This site set an awkward chemical problem: greasy, aromatic ground studded with positive charge. The target was a DNA-binding protein from Arcobacteraceae, possibly one domain of it. Its helices offered Trp44, Phe71 and Tyr74 alongside Arg45, Lys47 and Glu70, and its loops added Phe49, Pro51, Tyr53, Lys78 and Leu80. A binder had to cover the rings without burying charge unpaired.

Target sequence: MNLEEEKREIIEDINKMNTESRLWLNTKELSKYLKVSIPLLESWRAKAFGPAYSNLGKRKIIYLKKDIAEFIIYNKVKNL

The binder was a nanobody, which mostly reaches its target through three loops, CDR1, CDR2 and CDR3. Numbering simply counts along each chain shown, not by an antibody scheme.

Starting nanobody: EVQLVESGGGLVQAGGSLRLSCVASGITYGLGGVAWYRQPPGNERDWVATIGFSGIKYADSVKGRFTVSRDNAKNTLYLQMNSLEPEDTATYYCWDFFRDIWGQGTLVTVSS

The two are predicted to dock like this:
């Protein structure tokens, strides 16, 4: 299975969180999906360890679903 | 299997420059994210810089002096180190933080 097919499958899984009307998640939603604390997500942003994100100003952070999927794929390779 | 090899370390005088390389092999999706760490003699590893999906970040102690870059065609990351000081003396490691793989390190010695 190639990278693009794996991304699509992960995006479909994210959509099961009732987010299918958007192409992005906020920090709280990503915390819920990955089961990772909000403080840990914030620390990942500070050191560039986490998924790509956009800062839209006034503390609004969004993560595109395609970028979340890419992050998951790379992390899954080593987590066992 | 994925492997990382650092190179480019050596002896340099204070104020000088070195460029370190981190070459990856066995990569399926390329280098998604790598961090540079350094271990001064007798101390723990300290974070230096990261290049990842969310961009590039540097430790405060190296900002303005060190630059990370990558060459995707060669699966290589670089750490350009300028204005070196004796306190930069350390073994430098690259870490593929998604795969949790470390290189074996390259020694940088900065003499006064």
């Amino acid at each position: 299975m190639n990278l693009e097919e794996e991304k699509r499958e992960i995006i479909e899984d994210i959509n099961k969180m009732n987010t299918e009307s958007r192409l992005w998640l906020n920090t709280k939603e990503l915390s819920k999906y990955l089961k990772v604390s909000i403080p840990l997500l914030e620390s990942w942003r500070a050191k560039a360890f986490g998924p790509a994100y956009s800062n839209l100003g006034k503390r609004k952070i969004i993560y595109l679903k395609k970028d979340i999927a890419e992050f998951i794929i790379y992390n899954k390779v080593k987590n066992l | 299997e994925v492997q990382l090899v650092e190179s480019g370390g050596g002896l340099v005088q204070a104020g000088g420059s070195l460029r370190l390389s981190c070459v990856a092999s066995g990569i399926t999706y390329g280098l998604g994210g790598v961090a540079w760490y350094r271990q001064p003699p007798g101390n723990e590893r300290d974070w230096v810089a990261t290049i990842g999906f969310s961009g590039i970040k540097y430790a405060d102690s190296v900002k303005g002096r060190f630059t990370v870059s990558r060459d995707n065609a060669k699966n290589t990351l670089y750490l350009q180190m300028n204005s070196l000081e004796p306190e930069d003396t350390a073994t430098y490691y690259c870490w593929d933080f998604f795969r949790d793989i470390w290189g074996q390190g390259t020694l940088v010695t900065v003499s006064s």

The structures were computed, and so was every verdict on binding, read from how a structure prediction model scored the interface; nothing was measured. In the starting model, Phe53 and Phe98 of the binder covered target Phe71 and Tyr74, while Trp95 and Phe97 lay against target Phe49. Each design below altered the template, meaning the best version so far.

The first design carried two substitutions, Thr50 to Ala in CDR2 and Phe98 to Tyr in CDR3. The modelled interface deteriorated, so the template stayed. Thr50 had made a side-chain hydrogen bond to the backbone of target Lys47 and touched Lys47, Ala48 and Phe49; Ala50 kept only Phe49. Tyr98 held Phe71 and Asn75 but lost Tyr74. Alanine cannot hydrogen-bond through its side chain, which may have mattered, but the two changes were not separated.

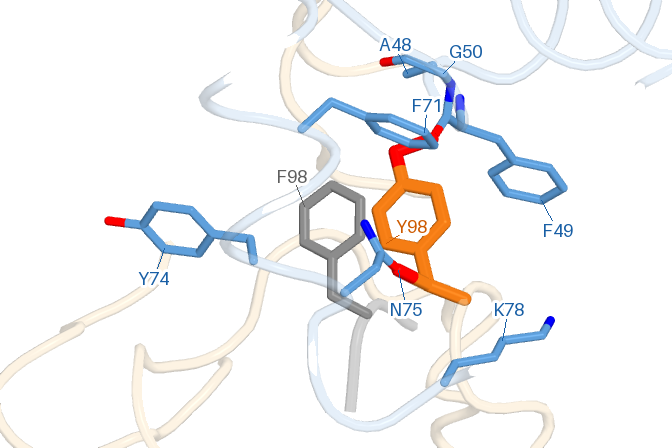
Close-up of Phe98 to Tyr, with the old side chain in gray, the new one in orange and target residues, including Phe71, Tyr74 and Asn75, in blue. In every panel, a dashed line is a polar contact in that particular model; the text follows the consensus of the predictions, so the two can differ.

Next came Gly52 to Val, in CDR2, where the glycine sat at the edge of target Ala48. The calculation strongly disfavored it, and the template was kept. The model could not settle on a reliable placement, so there were no new contacts to read. Perhaps the spot had little room for a branched side chain.

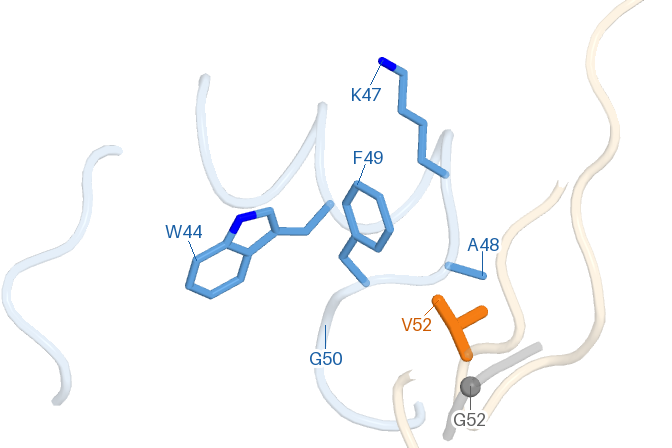
Close-up of Gly52 to Val, the variant laid onto the earlier design's pose, with target Trp44, Lys47, Ala48, Phe49 and Gly50.

Then Phe53 to Leu, in CDR2, was paired with Asp100 to Glu, in CDR3. The modelled interface improved greatly, and this design became the template. Leu53 gave up Phe53's contacts with target Ala52 and Glu70 but kept Phe71 and Tyr74. Asp100 had touched nothing steadily; Glu100, one carbon longer, came near target Lys78, of opposite charge. A smaller greasy residue at 53 and a longer acid at 100 may both have helped, but the pair cannot be split.

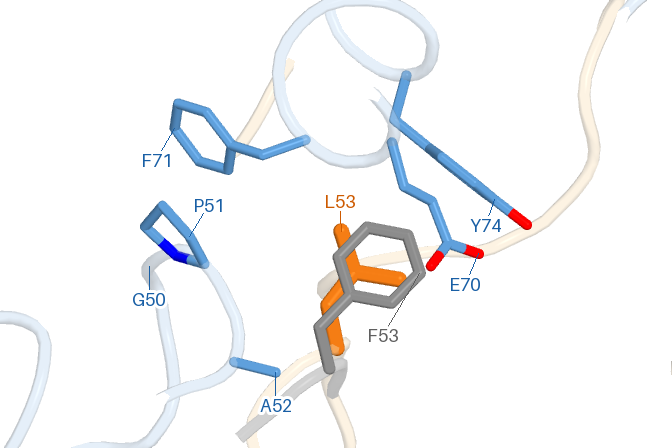
Close-up of Phe53 to Leu, with target Ala52, Glu70, Phe71 and Tyr74 among the residues drawn.

The following design joined Gly30 to Met, in CDR1, with Ser54 to Leu, in CDR2. It was heavily disfavored by the calculation, and the template held. Ser54 had rested on target Tyr53 alone; Leu54 also reached Ala48, Phe49 and Ala52. Met30 found no lasting partner. The whole pose moved, and binder residues Ala35 and Thr50 came away from Phe49. The added greasy bulk may have been poorly accommodated, though which substitution did the harm is unknown.

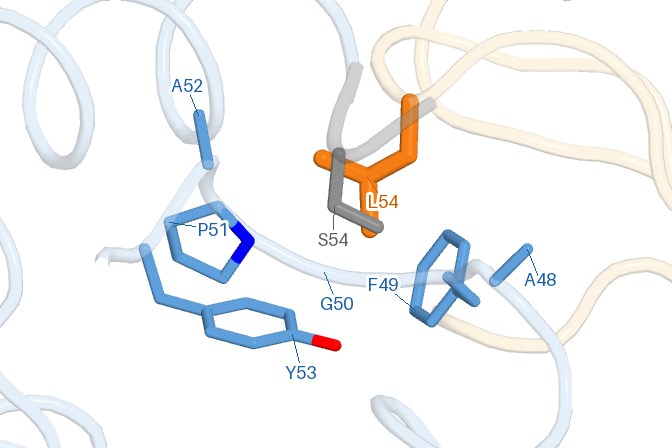
Close-up of Ser54 to Leu, with target Ala48, Phe49, Ala52 and Tyr53 among the residues drawn.

Gly30 to Glu, in CDR1, was tried alone. The modelled interface deteriorated badly, and the template did not change. The glycine had only skimmed target Tyr74, and with glutamate the model gave no trustworthy pose. The change added both bulk and a negative charge, but the contacts do not say which was at fault.

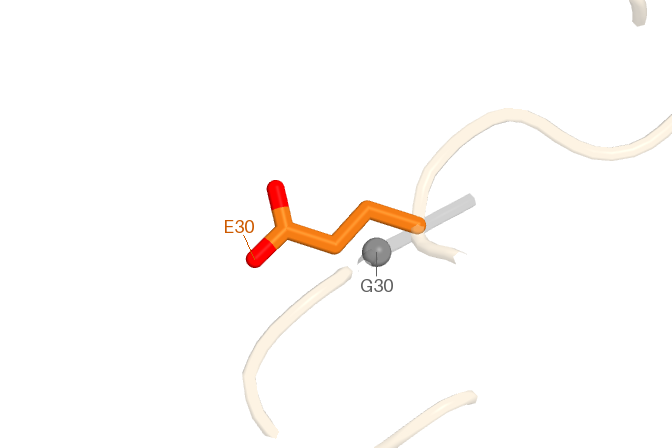
Close-up of Gly30 to Glu, where no target residue is close enough to be drawn.

Gly55 to Ser, in CDR2, was a much smaller change, at a residue grazing target Ala48. Even so, the calculation came down hard against it, and the template remained. Again the binder could not be positioned with any certainty. A serine is small and polar, so the loop may simply need glycine here, but that is a guess the contacts cannot test.

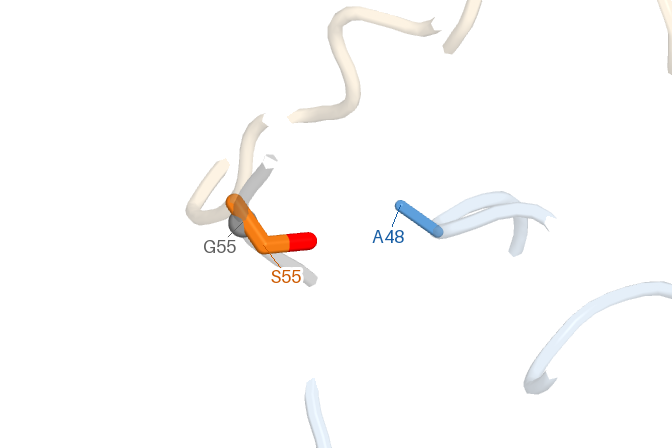
Close-up of Gly55 to Ser, with target Ala48.

Trp95 to Tyr, in CDR3, exchanged one aromatic side chain for another. The modelled interface got worse, and the template stayed in place. Trp95 had lain against target Phe49, whereas Tyr95 made no steady contact with the target. Tyrosine is smaller and carries a polar hydroxyl, so it probably covered the phenylalanine less well.

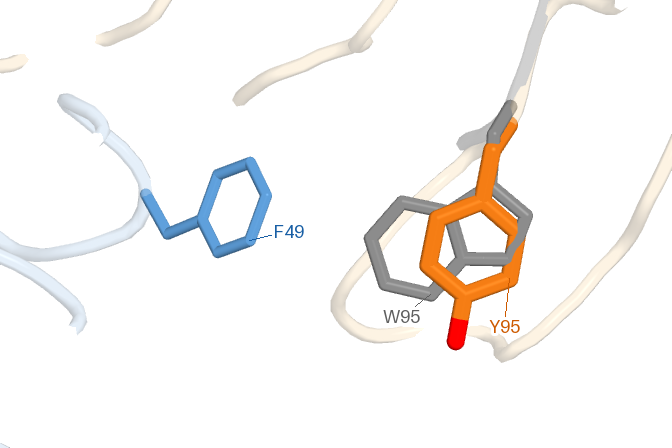
Close-up of Trp95 to Tyr, with target Phe49.

Leu53 to Val, in CDR2, trimmed a greasy side chain. This was disfavored by a wide margin, leaving the template as it was. Leu53 had touched target Phe71 and Tyr74; for Val53 the prediction was too uncertain to interpret. Valine is shorter, and may not have filled the space between binder and target.

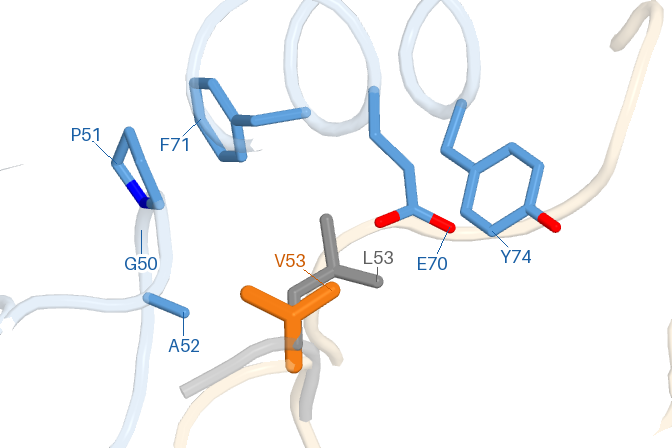
Close-up of Leu53 to Val, with target Ala52, Glu70, Phe71 and Tyr74 among the residues drawn.

Thr28 to Ile, in CDR1, replaced a hydroxyl with more hydrocarbon. The calculation disfavored it, and the template was retained. Neither residue made a lasting contact with the target, so the contacts leave this result unexplained.

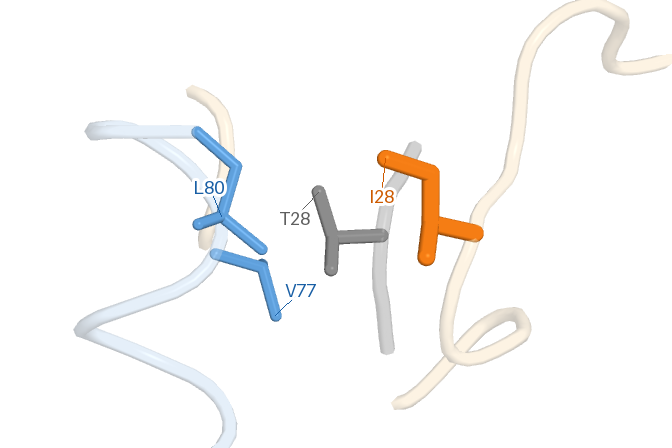
Close-up of Thr28 to Ile, with target Val77 and Leu80.

Leu53 to Tyr put an aromatic ring back at position 53, this time with a hydroxyl. The modelled interface deteriorated sharply, and the template survived. Leucine's contacts with target Phe71 and Tyr74 had no readable replacement, since no dependable pose emerged. Tyrosine is larger and more polar, either of which could have been unwelcome.

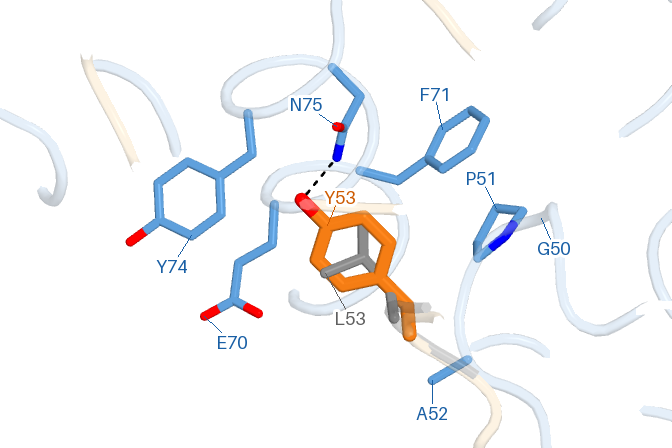
Close-up of Leu53 to Tyr, with target Ala52, Glu70, Phe71, Tyr74 and Asn75 among the residues drawn.

Gly32 to Val, in CDR1, added a branched greasy side chain beside target Tyr74. The modelled interface improved, and this design became the new template. The glycine had hardly met Tyr74, while Val32 rested against it. Elsewhere, binder Thr28 now touched target Leu80, and Arg99 formed a side-chain hydrogen bond to the backbone of Lys78. The likely gain was greasy surface laid on an aromatic ring.

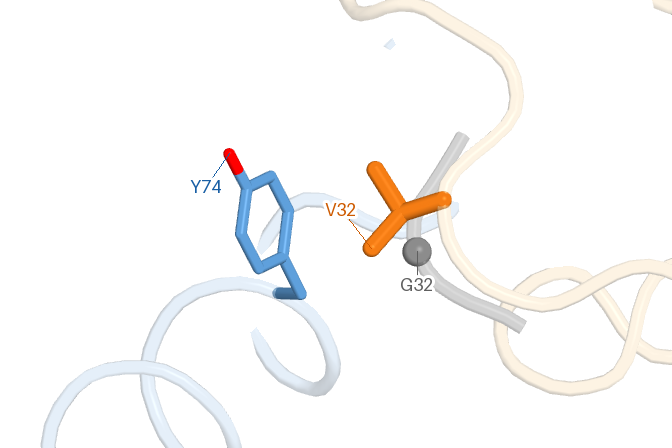
Close-up of Gly32 to Val, with target Tyr74.

Lys57 to Gln, in CDR2, removed a positive charge close to target Lys47. The calculation was indifferent, scoring the two about equally, and the template was not replaced. Both side chains touched target Ala46, Lys47 and Ala48, although Arg99's hydrogen bond to Lys78 disappeared. The charge at 57 seems to have counted for little, perhaps because both side chains are long enough to make the same contacts.

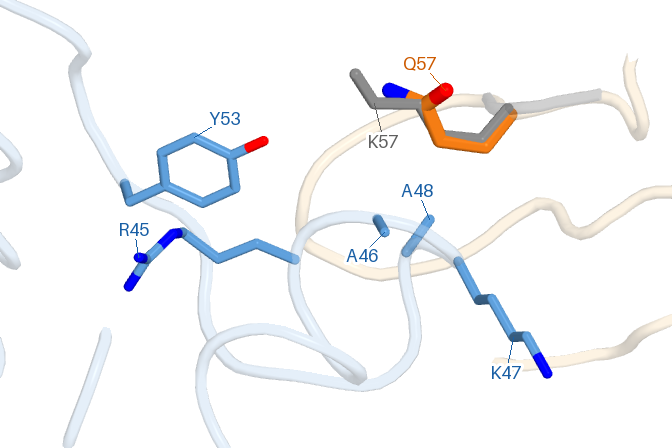
Close-up of Lys57 to Gln, with target Ala46, Lys47 and Ala48 among the residues drawn.

Another pair followed: Ser54 to Val, in CDR2, with Phe98 to Tyr, in CDR3. It was strongly disfavored, and the template carried on. Ser54 had touched target Tyr53, and Phe98 had covered Phe71, Tyr74 and Asn75; the variant yielded no pose worth reading. Valine removed a small polar group and tyrosine added one, but the result cannot be assigned to either.

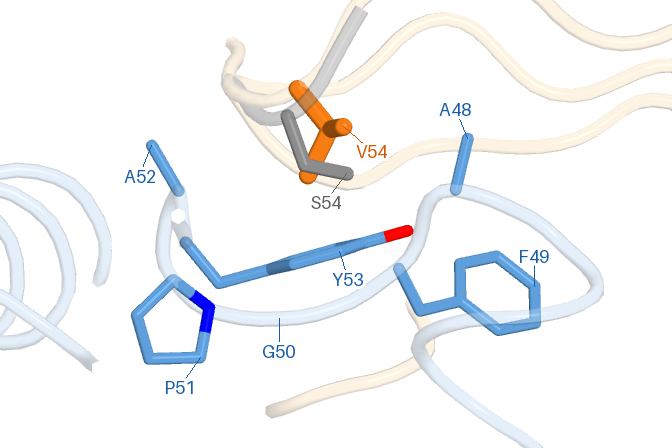
Close-up of Ser54 to Val, with target Ala48, Phe49, Ala52 and Tyr53 among the residues drawn.

Phe97 to Arg, in CDR3, traded an aromatic ring for a long, charged side chain. The modelled interface improved, and the template was updated. Phe97 had touched target Trp44, Phe49 and Phe71. Arg97 kept only Phe49, but added a side-chain hydrogen bond to that residue's backbone. Arginine can combine greasy contact with hydrogen bonding, which may have outweighed the lost ring contacts.

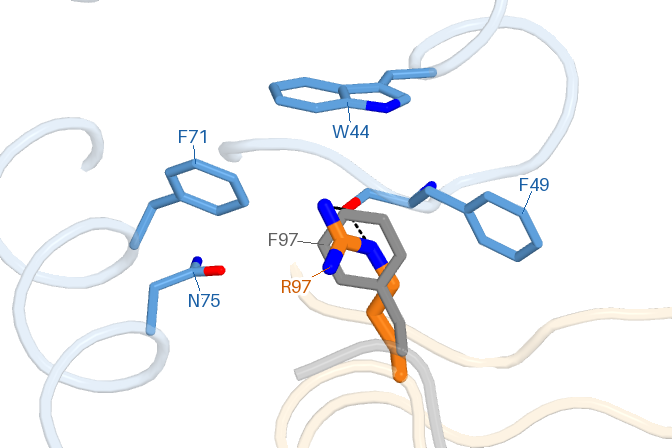
Close-up of Phe97 to Arg, with target Trp44, Phe49, Phe71 and Asn75.

Ser54 to Gln, in CDR2, tested a longer polar side chain on its own. The modelled interface deteriorated, and the template was left alone. Yet Gln54 gained contacts: beyond Tyr53 it touched target Arg45, Ala48, Gly50 and Pro51, and it hydrogen-bonded to the backbone of Phe49, Gly50 and Pro51. The contacts alone would have suggested the opposite result; holding a long, flexible side chain in place may have cost more than it returned.

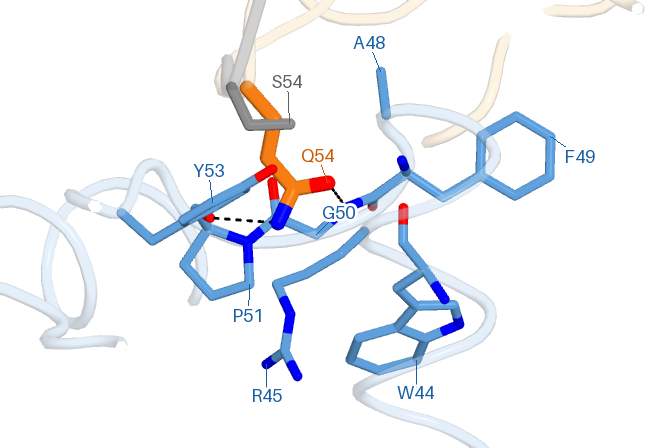
Close-up of Ser54 to Gln, with target Arg45, Ala48, Phe49, Gly50, Pro51 and Tyr53 among the residues drawn.

Leu53 to Tyr was then repeated on the newer template, with Val32 and Arg97 present. It was again disfavored by a large margin, and the template stood. This time there was a pose to examine: Tyr53 touched target Ala52, Glu70 and Tyr74 but lost Phe71. Val32 also came off Tyr74, and Thr28 lost its contacts with Leu80. The larger, more polar ring seems to have fitted poorly here.

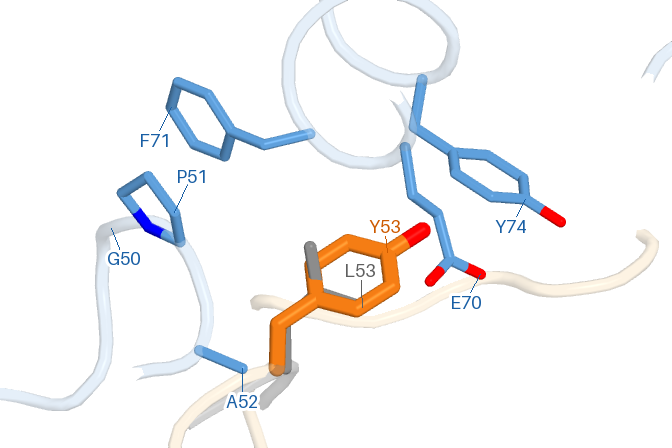
Close-up of Leu53 to Tyr on the newer template, with target Ala52, Glu70, Phe71 and Tyr74 among the residues drawn.

The overall best was therefore the design carrying Leu53, Glu100, Val32 and Arg97, predicted to be far better than the start. Its interface was modelled with confidence, including a salt bridge between Glu100 and target Lys78. Whether it binds in reality is unknown.

Final nanobody: EVQLVESGGGLVQAGGSLRLSCVASGITYGLVGVAWYRQPPGNERDWVATIGLSGIKYADSVKGRFTVSRDNAKNTLYLQMNSLEPEDTATYYCWDRFREIWGQGTLVTVSS

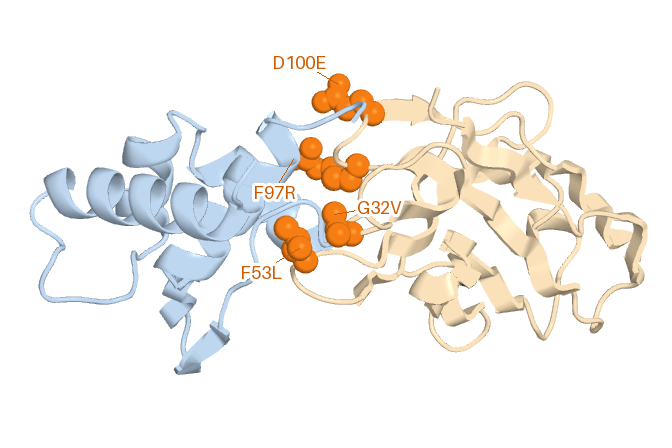
The whole final complex, target in pale blue and binder in pale orange, with the side chains that differ from the start as orange spheres.

So what does this target want from a binder? The predictions favor a medium-sized greasy residue at 53, against Phe71 and Tyr74: leucine outscored valine and tyrosine, while its advantage over phenylalanine was seen only alongside Glu100. They favor valine at 32, on Tyr74, and tryptophan over tyrosine at 95, on Phe49. At 97, arginine beat phenylalanine by pairing contact with a hydrogen bond. An acid at 100 suits Lys78, though the benefit of Glu over Asp was never isolated.

Other positions call for restraint. Serine at 54 is best left small; glutamine lost on its own, and leucine and valine lost in company. Glycine is favored at 52 and 55, and over glutamate at 30, yet not at 32, so each glycine needs its own test. Threonine is preferred to isoleucine at 28, for reasons the contacts do not show. Keeping Thr50 and Phe98 is sensible but less certain, because their replacements were only tried in combination. Position 57 accepts lysine or glutamine. Above all, the predictions warn against counting contacts: Gln54 made more and fared worse, while Arg97 touched fewer residues and fared better.